The target was the putative ABC transporter glucose-binding protein TsgA13 from Haloferax volcanii.

Target sequence: TGGDTGDTDDTEASETTASEGTTSGTTTGDVETTDGGGPSEGETVNAAWVYISEIGDLGWSWAHDQARQAVDEQYDWLETEYTEAVAPSDSERVFEQYAQGDVDVIFGTTFGYQDPMYAVAEDYPDTVFEHATGYRTRENMGRYMGRIYEPRYLAGQATGMVTENNTIGYVAAFPIPEVVRSINAMALGARSVNPEATFKVRWVNAWFDPPTAREAANALIDEGCDVIAQEQDSPAAVRAASDAGVWTSGYNAPMGQFGGENYLISPIWDWTEFYGPTLESLHEGSWEADAFWGGMETGVPMLDEWGPNVSQEVKDQVAATEEQILNDELDVWAGSAFEGESDEFLFQEMSSFVEGVEGEVPS

Starting nanobody sequence: EVQLVESGGGLVQPGGSLRLSCAASGFTFRSYYMYWVRQAPGKGLEWVSEISTGGSLTKYPDSVKGRFTISRDNAKNTLYLQMNSLRPEDTAVYYCARGSTYYKWGSGTFDYRGQGTLVTVSS

Backbone model:
Amino acid sequence: TGGDTGDTDDTEASETTASEGTTSGTTTGDVETTDGGGPSEGETVNAAWVYISEIGDLGWSWAHDQARQAVDEQYDWLETEYTEAVAPSDSERVFEQYAQGDVDVIFGTTFGYQDPMYAVAEDYPDTVFEHATGYRTRENMGRYMGRIYEPRYLAGQATGMVTENNTIGYVAAFPIPEVVRSINAMALGARSVNPEATFKVRWVNAWFDPPTAREAANALIDEGCDVIAQEQDSPAAVRAASDAGVWTSGYNAPMGQFGGENYLISPIWDWTEFYGPTLESLHEGSWEADAFWGGMETGVPMLDEWGPNVSQEVKDQVAATEEQILNDELDVWAGSAFEGESDEFLFQEMSSFVEGVEGEVPS
Amino acid sequence: EVQLVESGGGLVQPGGSLRLSCAASGFTFRSYYMYWVRQAPGKGLEWVSEISTGGSLTKYPDSVKGRFTISRDNAKNTLYLQMNSLRPEDTAVYYCARGSTYYKWGSGTFDYRGQGTLVTVSS
Repeated sequence: TGGDTGDTDDTEASETTASEGTTSGTTTGDVETTDGGGPSEGETVNAAWVYISEIGDLGWSWAHDQARQAVDEQYDWLETEYTEAVAPSDSERVFEQYAQGDVDVIFGTTFGYQDPMYAVAEDYPDTVFEHATGYRTRENMGRYMGRIYEPRYLAGQATGMVTENNTIGYVAAFPIPEVVRSINAMALGARSVNPEATFKVRWVNAWFDPPTAREAANALIDEGCDVIAQEQDSPAAVRAASDAGVWTSGYNAPMGQFGGENYLISPIWDWTEFYGPTLESLHEGSWEADAFWGGMETGVPMLDEWGPNVSQEVKDQVAATEEQILNDELDVWAGSAFEGESDEFLFQEMSSFVEGVEGEVPS
Repeated sequence: EVQLVESGGGLVQPGGSLRLSCAASGFTFRSYYMYWVRQAPGKGLEWVSEISTGGSLTKYPDSVKGRFTISRDNAKNTLYLQMNSLRPEDTAVYYCARGSTYYKWGSGTFDYRGQGTLVTVSS
């Protein structure tokens, strides 16, 4: 990345140079699907992103906003704007404000936006809505998520290979299928190379709470965990592990600067691989509501660079497994209680731990 | 050791086509934006194409837009450049290059390049 200094001032990413000739979410009667020589002569697309947290958090909202900036730069026909730090309880109002204006597509980037967005989408059928992490759709409302459990599995292998205590700590957010899926995949990865590996989980019950995440990481270390993984919208747990000289795997964003000498690798997001094609389809008039569920083959879920002290043996093992995933030769869930389960189940219903994860998922 | 090995260059007549390949090793290929750059005799390096980590975003300068197509195969760690409707001014050594930022948000800069493959377009 370009370092940590540029993120604090991107609150001025408001693109006030609004284009004229706004057509909210519709390209009436003109669907252009292909072009052999050049881009479609479609209208400006006005897109808005609604984020749960501040875009400088180096977490979930940061990752989405990096992609917004990339597509904003990529397409001369695209105008982007965003609203950050929108609690779910306020989100309906924000979605309505955008839908009433010149915005053609609204991206709602957190699970808690589902019911508010679903309601607004009914009232504004000419506006397109896309909901990250959700499970509801309408004719004008799609949903999207990546199979982050694939790079979680790979990072898991790394944790299994480096642990000496066979005890890996996981600083988790909420006991919902999204998080349970990540924990399970990481444990399966670790145990695929180290059957003795076990995981201890501590629940922060927040996506973003750096003091609590740091405290959870330290508690796991005190319990004997010599590797700390995390699922938080900040680098706090990674930094805590680094301060303690413990191997660490982050999430969402590249975290080498926070993990230092003991950084392993992190599952991270590249949302440009979803937003690019989606915005092009809007510009061409071919967009349709869909349930995007992309794996590493799409480039949306991916791995960060390796830490400076990770052995070649670990890198080689993970690379070999990654090749299998990219070639559809490995089912992450094979041999587990979840082998053969549908994508819908994996997405919406996973509520128990695999073997090797200590305890039970809280109700 | 980052290694980038280009192939597929050669002599071709104006209007012809060539496909360049670049085999990558020594780094996590799928995590980097990749580039084709070229250097004509007596000239500096010229950016020719950019592709995002998953391949969904591509960029071209006007001089090659519509004639050149960049693509990648992340399972094979290989980058490609399909060059159609070649012109004498496309004569250059073509280099495969790795973007200097491994996460996206392309800066348009690169930190490694291969040895290059010569493309000569001449009647």

All structures were computer models, and the effects on binding were predicted from them rather than measured.

With the S56Y swap in the binder's CDR2 (numbered sequentially along the chain), the nanobody was predicted to bind as poorly as before. Neither version could be placed reliably on the target, so the contacts of serine and tyrosine could not be compared. The starting sequence was retained.

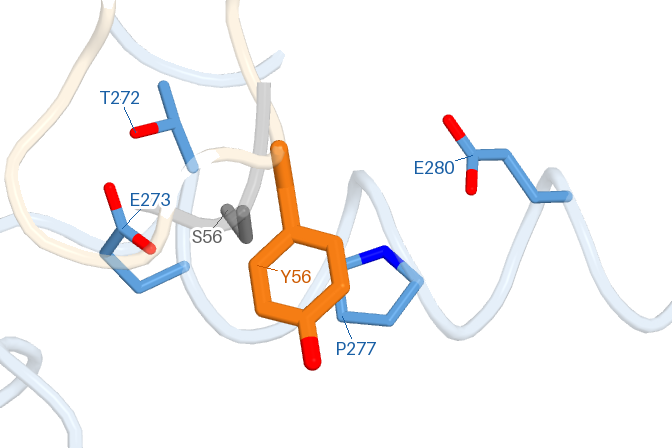
The S56Y swap is shown with target T272, E273, P277 and E280, the old side chain in gray, the new one in orange and the target residues in blue. The close-ups each come from a single predicted structure, whose polar contacts are dashed; the text goes by what most predictions agree on, which may be fewer bonds.

Predicted affinity after Y33H, in CDR1, stood far above that of the starting design. The binder now settled into a defined position, although H33 itself made no consistent contact with the target. Removing the larger tyrosine ring may have helped the neighboring loops to fit, but no direct interaction explained the gain. The swap was carried forward.

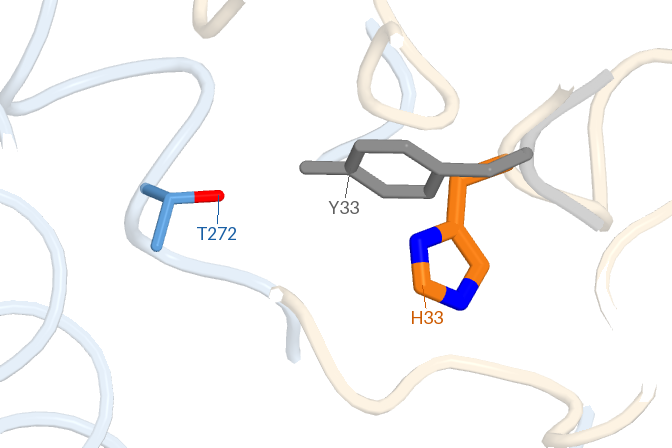
The Y33H swap is shown with target T272.

The H33R+K65E+K104Q variant looked like a further improvement in predicted binding. Binder position 33 and framework position 65 had no lasting target contact before or after, while Q104 in CDR3 grazed target Q66, which the lysine had not. The binder also shifted. Its Y102 left target D304 and E305 for I268 and D270, and its Y103 moved from target I268 to Q66. This reseating of CDR3 may have produced the gain, though no single swap could be credited. All three were kept.

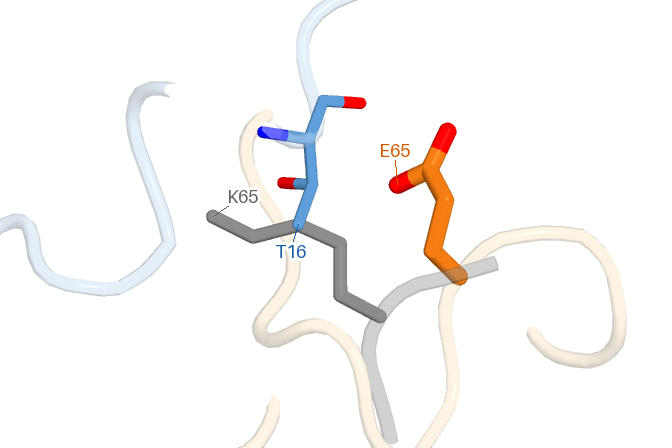
The K65E swap is shown with target T16.

With T58Q in CDR2, the binder was expected to hold the target about as tightly as the best design so far. Both residues hydrogen-bonded to target Q74 through their backbone, which probably made the side chain unimportant. Binder R30 lost its packing against target E322, and binder Y103 against target Q66, at no evident cost. T58 stayed.

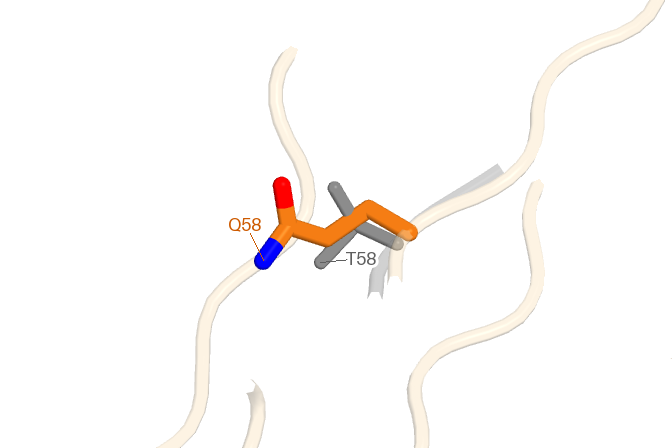
The T58Q swap is shown, with no target residue near enough to draw.

Computed affinity after the framework swap P61A was about level with that of the best design so far. Neither proline nor alanine engaged the target, and the loss of contact between binder Y103 and target Q66 again made little difference. The swap was not adopted.

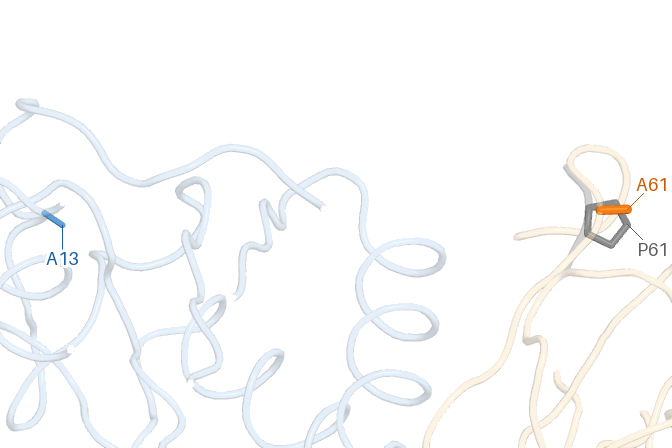
The P61A swap is shown with target A13.

The P61A+S107E variant looked like a large step backward in the predictions, and it no longer had a dependable placement on the target. Because P61A alone had been neutral, the likely cause was S107E in CDR3. The serine had made no regular target contact, so the damage presumably came from the added bulk or negative charge of glutamate, which could have disturbed the loop or repelled this acidic target. Both swaps were discarded.

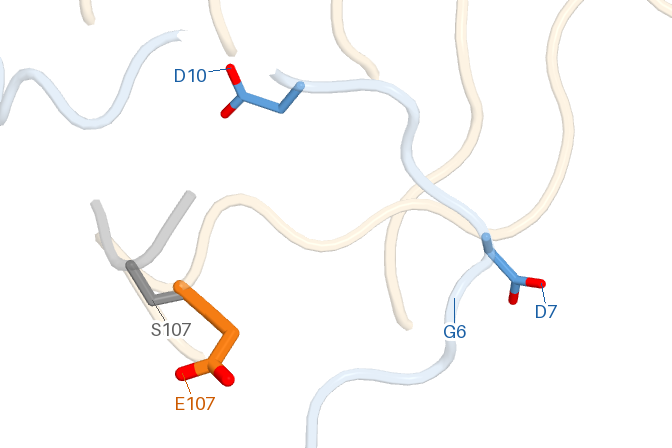
The S107E swap is shown with target G6, D7 and D10.

Once S52N was introduced into CDR2, the binder was predicted to bind slightly more loosely. S52 had hydrogen-bonded to target E273, and asparagine reached target T272 as well. Binder T101 and Y103 also gained contact with target E12, and binder Y102 with target W269. However, the hydrogen bonds from the backbone of binder T53 to target E273 and from binder S56 to the backbone of target T272 disappeared, as did the packing of binder R30 against target E322. The longer side chain seemed to unsettle a closely fitted loop, and S52 was retained.

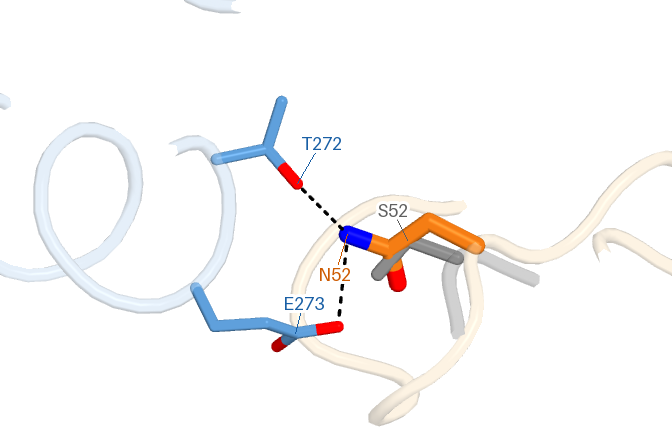
The S52N swap is shown with target T272 and E273.

Modelled affinity after Y112S, at the end of CDR3, roughly matched that of the best design so far. Neither residue made a persistent target contact, which suggested that the aromatic ring was dispensable for recognition. Packing lapsed between binder R30 and target E322 and between binder L57 and target T272, without a clear penalty. The swap was left out.

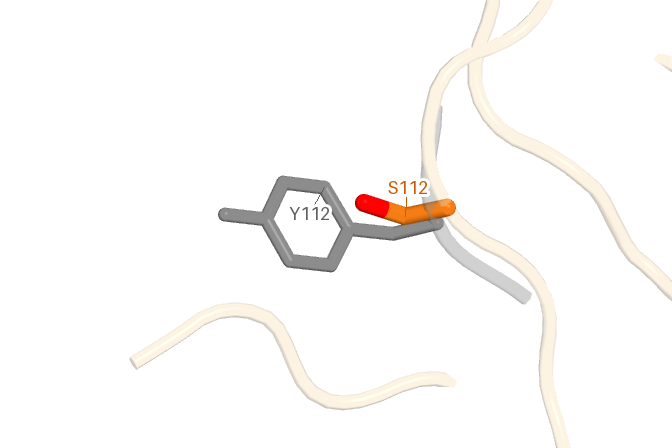
The Y112S swap is shown, with no target residue close enough to include.

The Y102W+Q104N+T109D variant, altered only in CDR3, came out as a predicted improvement. Binder Y102 had rested against target W62, P254, I268, D270 and M302. Tryptophan gave up target P254, added Q66 and kept the rest, and its broader ring plausibly suited this partly hydrophobic patch. Binder N104 only brushed target Q66, as glutamine had, and position 109 remained without a stable partner. The contacts pointed to W102, but its effect was not isolated. All three swaps were carried forward.

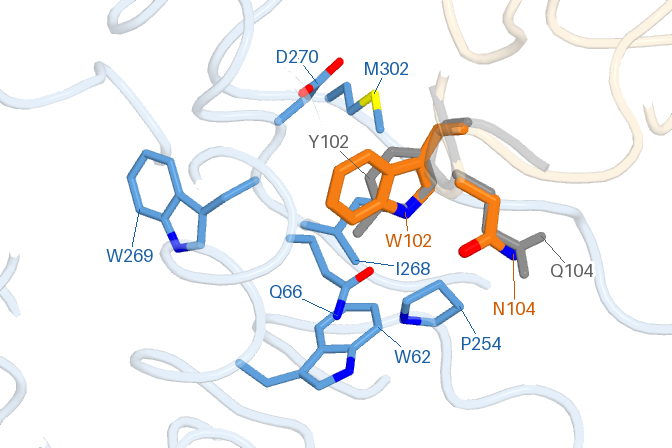
The Y102W and Q104N swaps are shown with target W62, Q66, P254, I268, W269, D270 and M302.

With T28I+S100K, the binder was predicted to grip the target far more tightly. In CDR1, T28 had only skimmed target W306, whereas I28 lay against target E305 and W306 and hydrogen-bonded to E305 through its backbone. A larger nonpolar side chain is a reasonable match for a tryptophan and the carbon portion of a glutamate. Position 100 in CDR3 had no sustained contact in either form, although lysine could have added long-range attraction to the acidic target, so the credit could not be divided. Binder W102 lost its contact with target I268. Both swaps were kept.

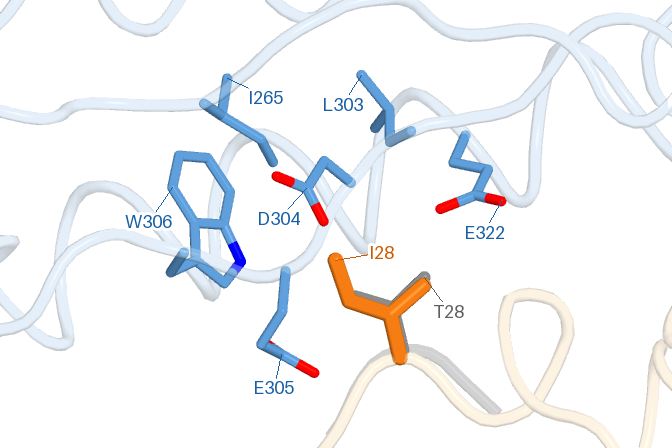
The T28I swap is shown with target I265, L303, D304, E305, W306 and E322.

Predicted affinity after S56T+K59Y, both in CDR2, fell far below that of the best design so far. T56 preserved the serine's contacts with target E273 and P277 but lost its hydrogen bond to the backbone of target T272. K59 had formed a salt bridge with target E73, which the uncharged tyrosine traded for a glancing contact with target Q74. Binder L57 also came away from target A70 and T272, and binder Y32 stopped packing against target E305. Renewed packing of binder R30 and W102, against target E322 and I268 respectively, did not compensate. Either swap could have driven the decline, and neither was kept.

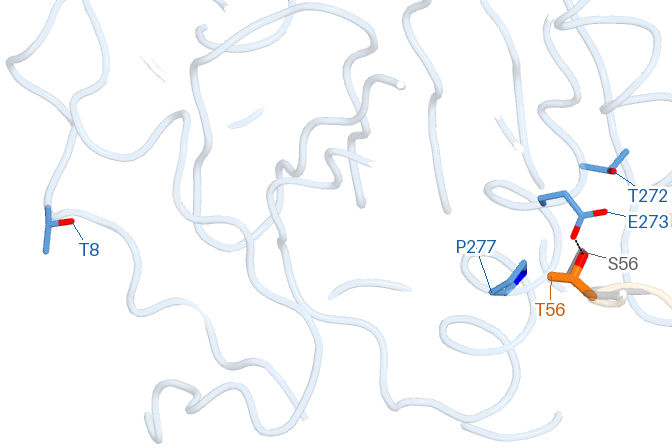
The S56T swap is shown with target T8, T272, E273 and P277.

The P61A+R98K+Y112S variant looked essentially neutral for computed binding. None of these positions, in the framework and at the two ends of CDR3, held a steady contact with the target before or after. The result agreed with the earlier single swaps and suggested that R98K, which conserves the charge, was also tolerated. The best design so far was unchanged.

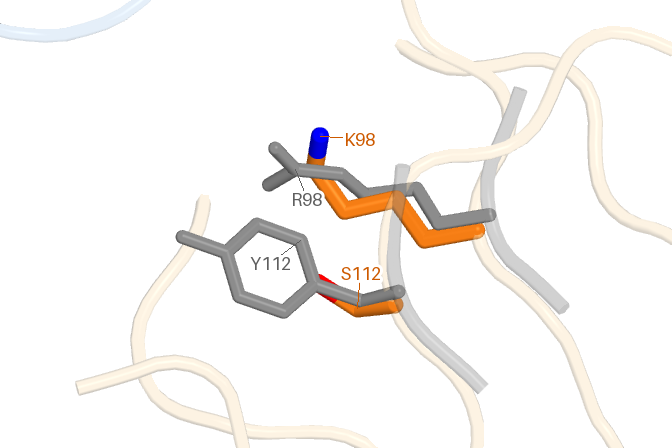
The R98K and Y112S swaps are shown, with no target residue within drawing range.

Carrying P61A+R98K+N104Q, the binder was expected to bind much as before. Positions 61 and 98 again made no lasting contact, and restoring glutamine at 104 removed only a faint touch on target Q66. This implied that Q104N had contributed little to the earlier gain. The variant was set aside.

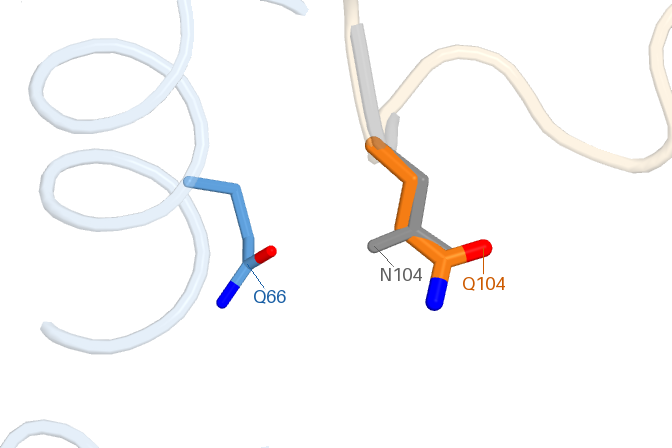
The N104Q swap is shown with target Q66.

Modelled affinity after Y32L, in CDR1, stood below that of the best design so far. Tyrosine had both hydrogen-bonded to target E305 and pressed against it, while leucine, lacking the ring and hydroxyl, scarcely reached it. The backbone hydrogen bond from binder I28 to the same glutamate was also lost. New packing and a hydrogen bond between binder R30 and target M296 apparently did not offset these losses, and Y32 was retained.

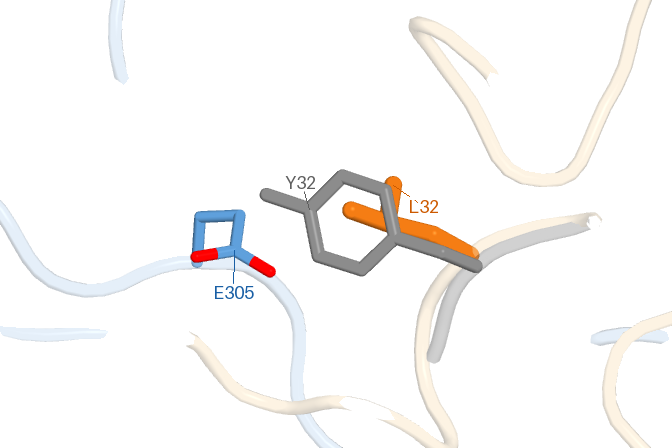
The Y32L swap is shown with target E305.

The best design overall carried T28I+Y33R+K65E+S100K+Y102W+K104N+T109D relative to the start. Its interface was modelled with confidence, and its predicted binding was far stronger.

Final sequence: EVQLVESGGGLVQPGGSLRLSCAASGFIFRSYRMYWVRQAPGKGLEWVSEISTGGSLTKYPDSVEGRFTISRDNAKNTLYLQMNSLRPEDTAVYYCARGKTWYNWGSGDFDYRGQGTLVTVSS

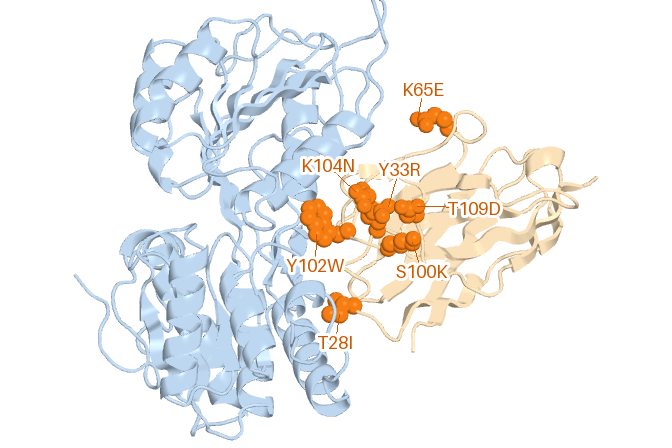
The final complex is shown with the target in pale blue, the binder in pale orange and the side chains that differ from the start as orange spheres.

Taken together, the predictions favored a binder that met the target's glutamates with hydrogen bonds and positive charge. In CDR1, this meant a nonpolar I28 against target E305 and W306, a tyrosine at 32 bonded to E305, and R30 paired with target E322. In CDR2, it meant small residues from 52 to 56 gathered around target E273, a hydrophobic L57 beside target A70 and Y75, and K59 paired with target E73. In CDR3, it meant large aromatics, with W102 and Y103 over target W62 and Q66, and W105 along target A70, E73 and Q74.

The predictions disfavored leucine at binder position 32, tyrosine at 33, glutamate at 107, the S56T+K59Y pair and, mildly, asparagine at 52. The swaps tried at 58, 61, 98 and 112 offered no predicted benefit.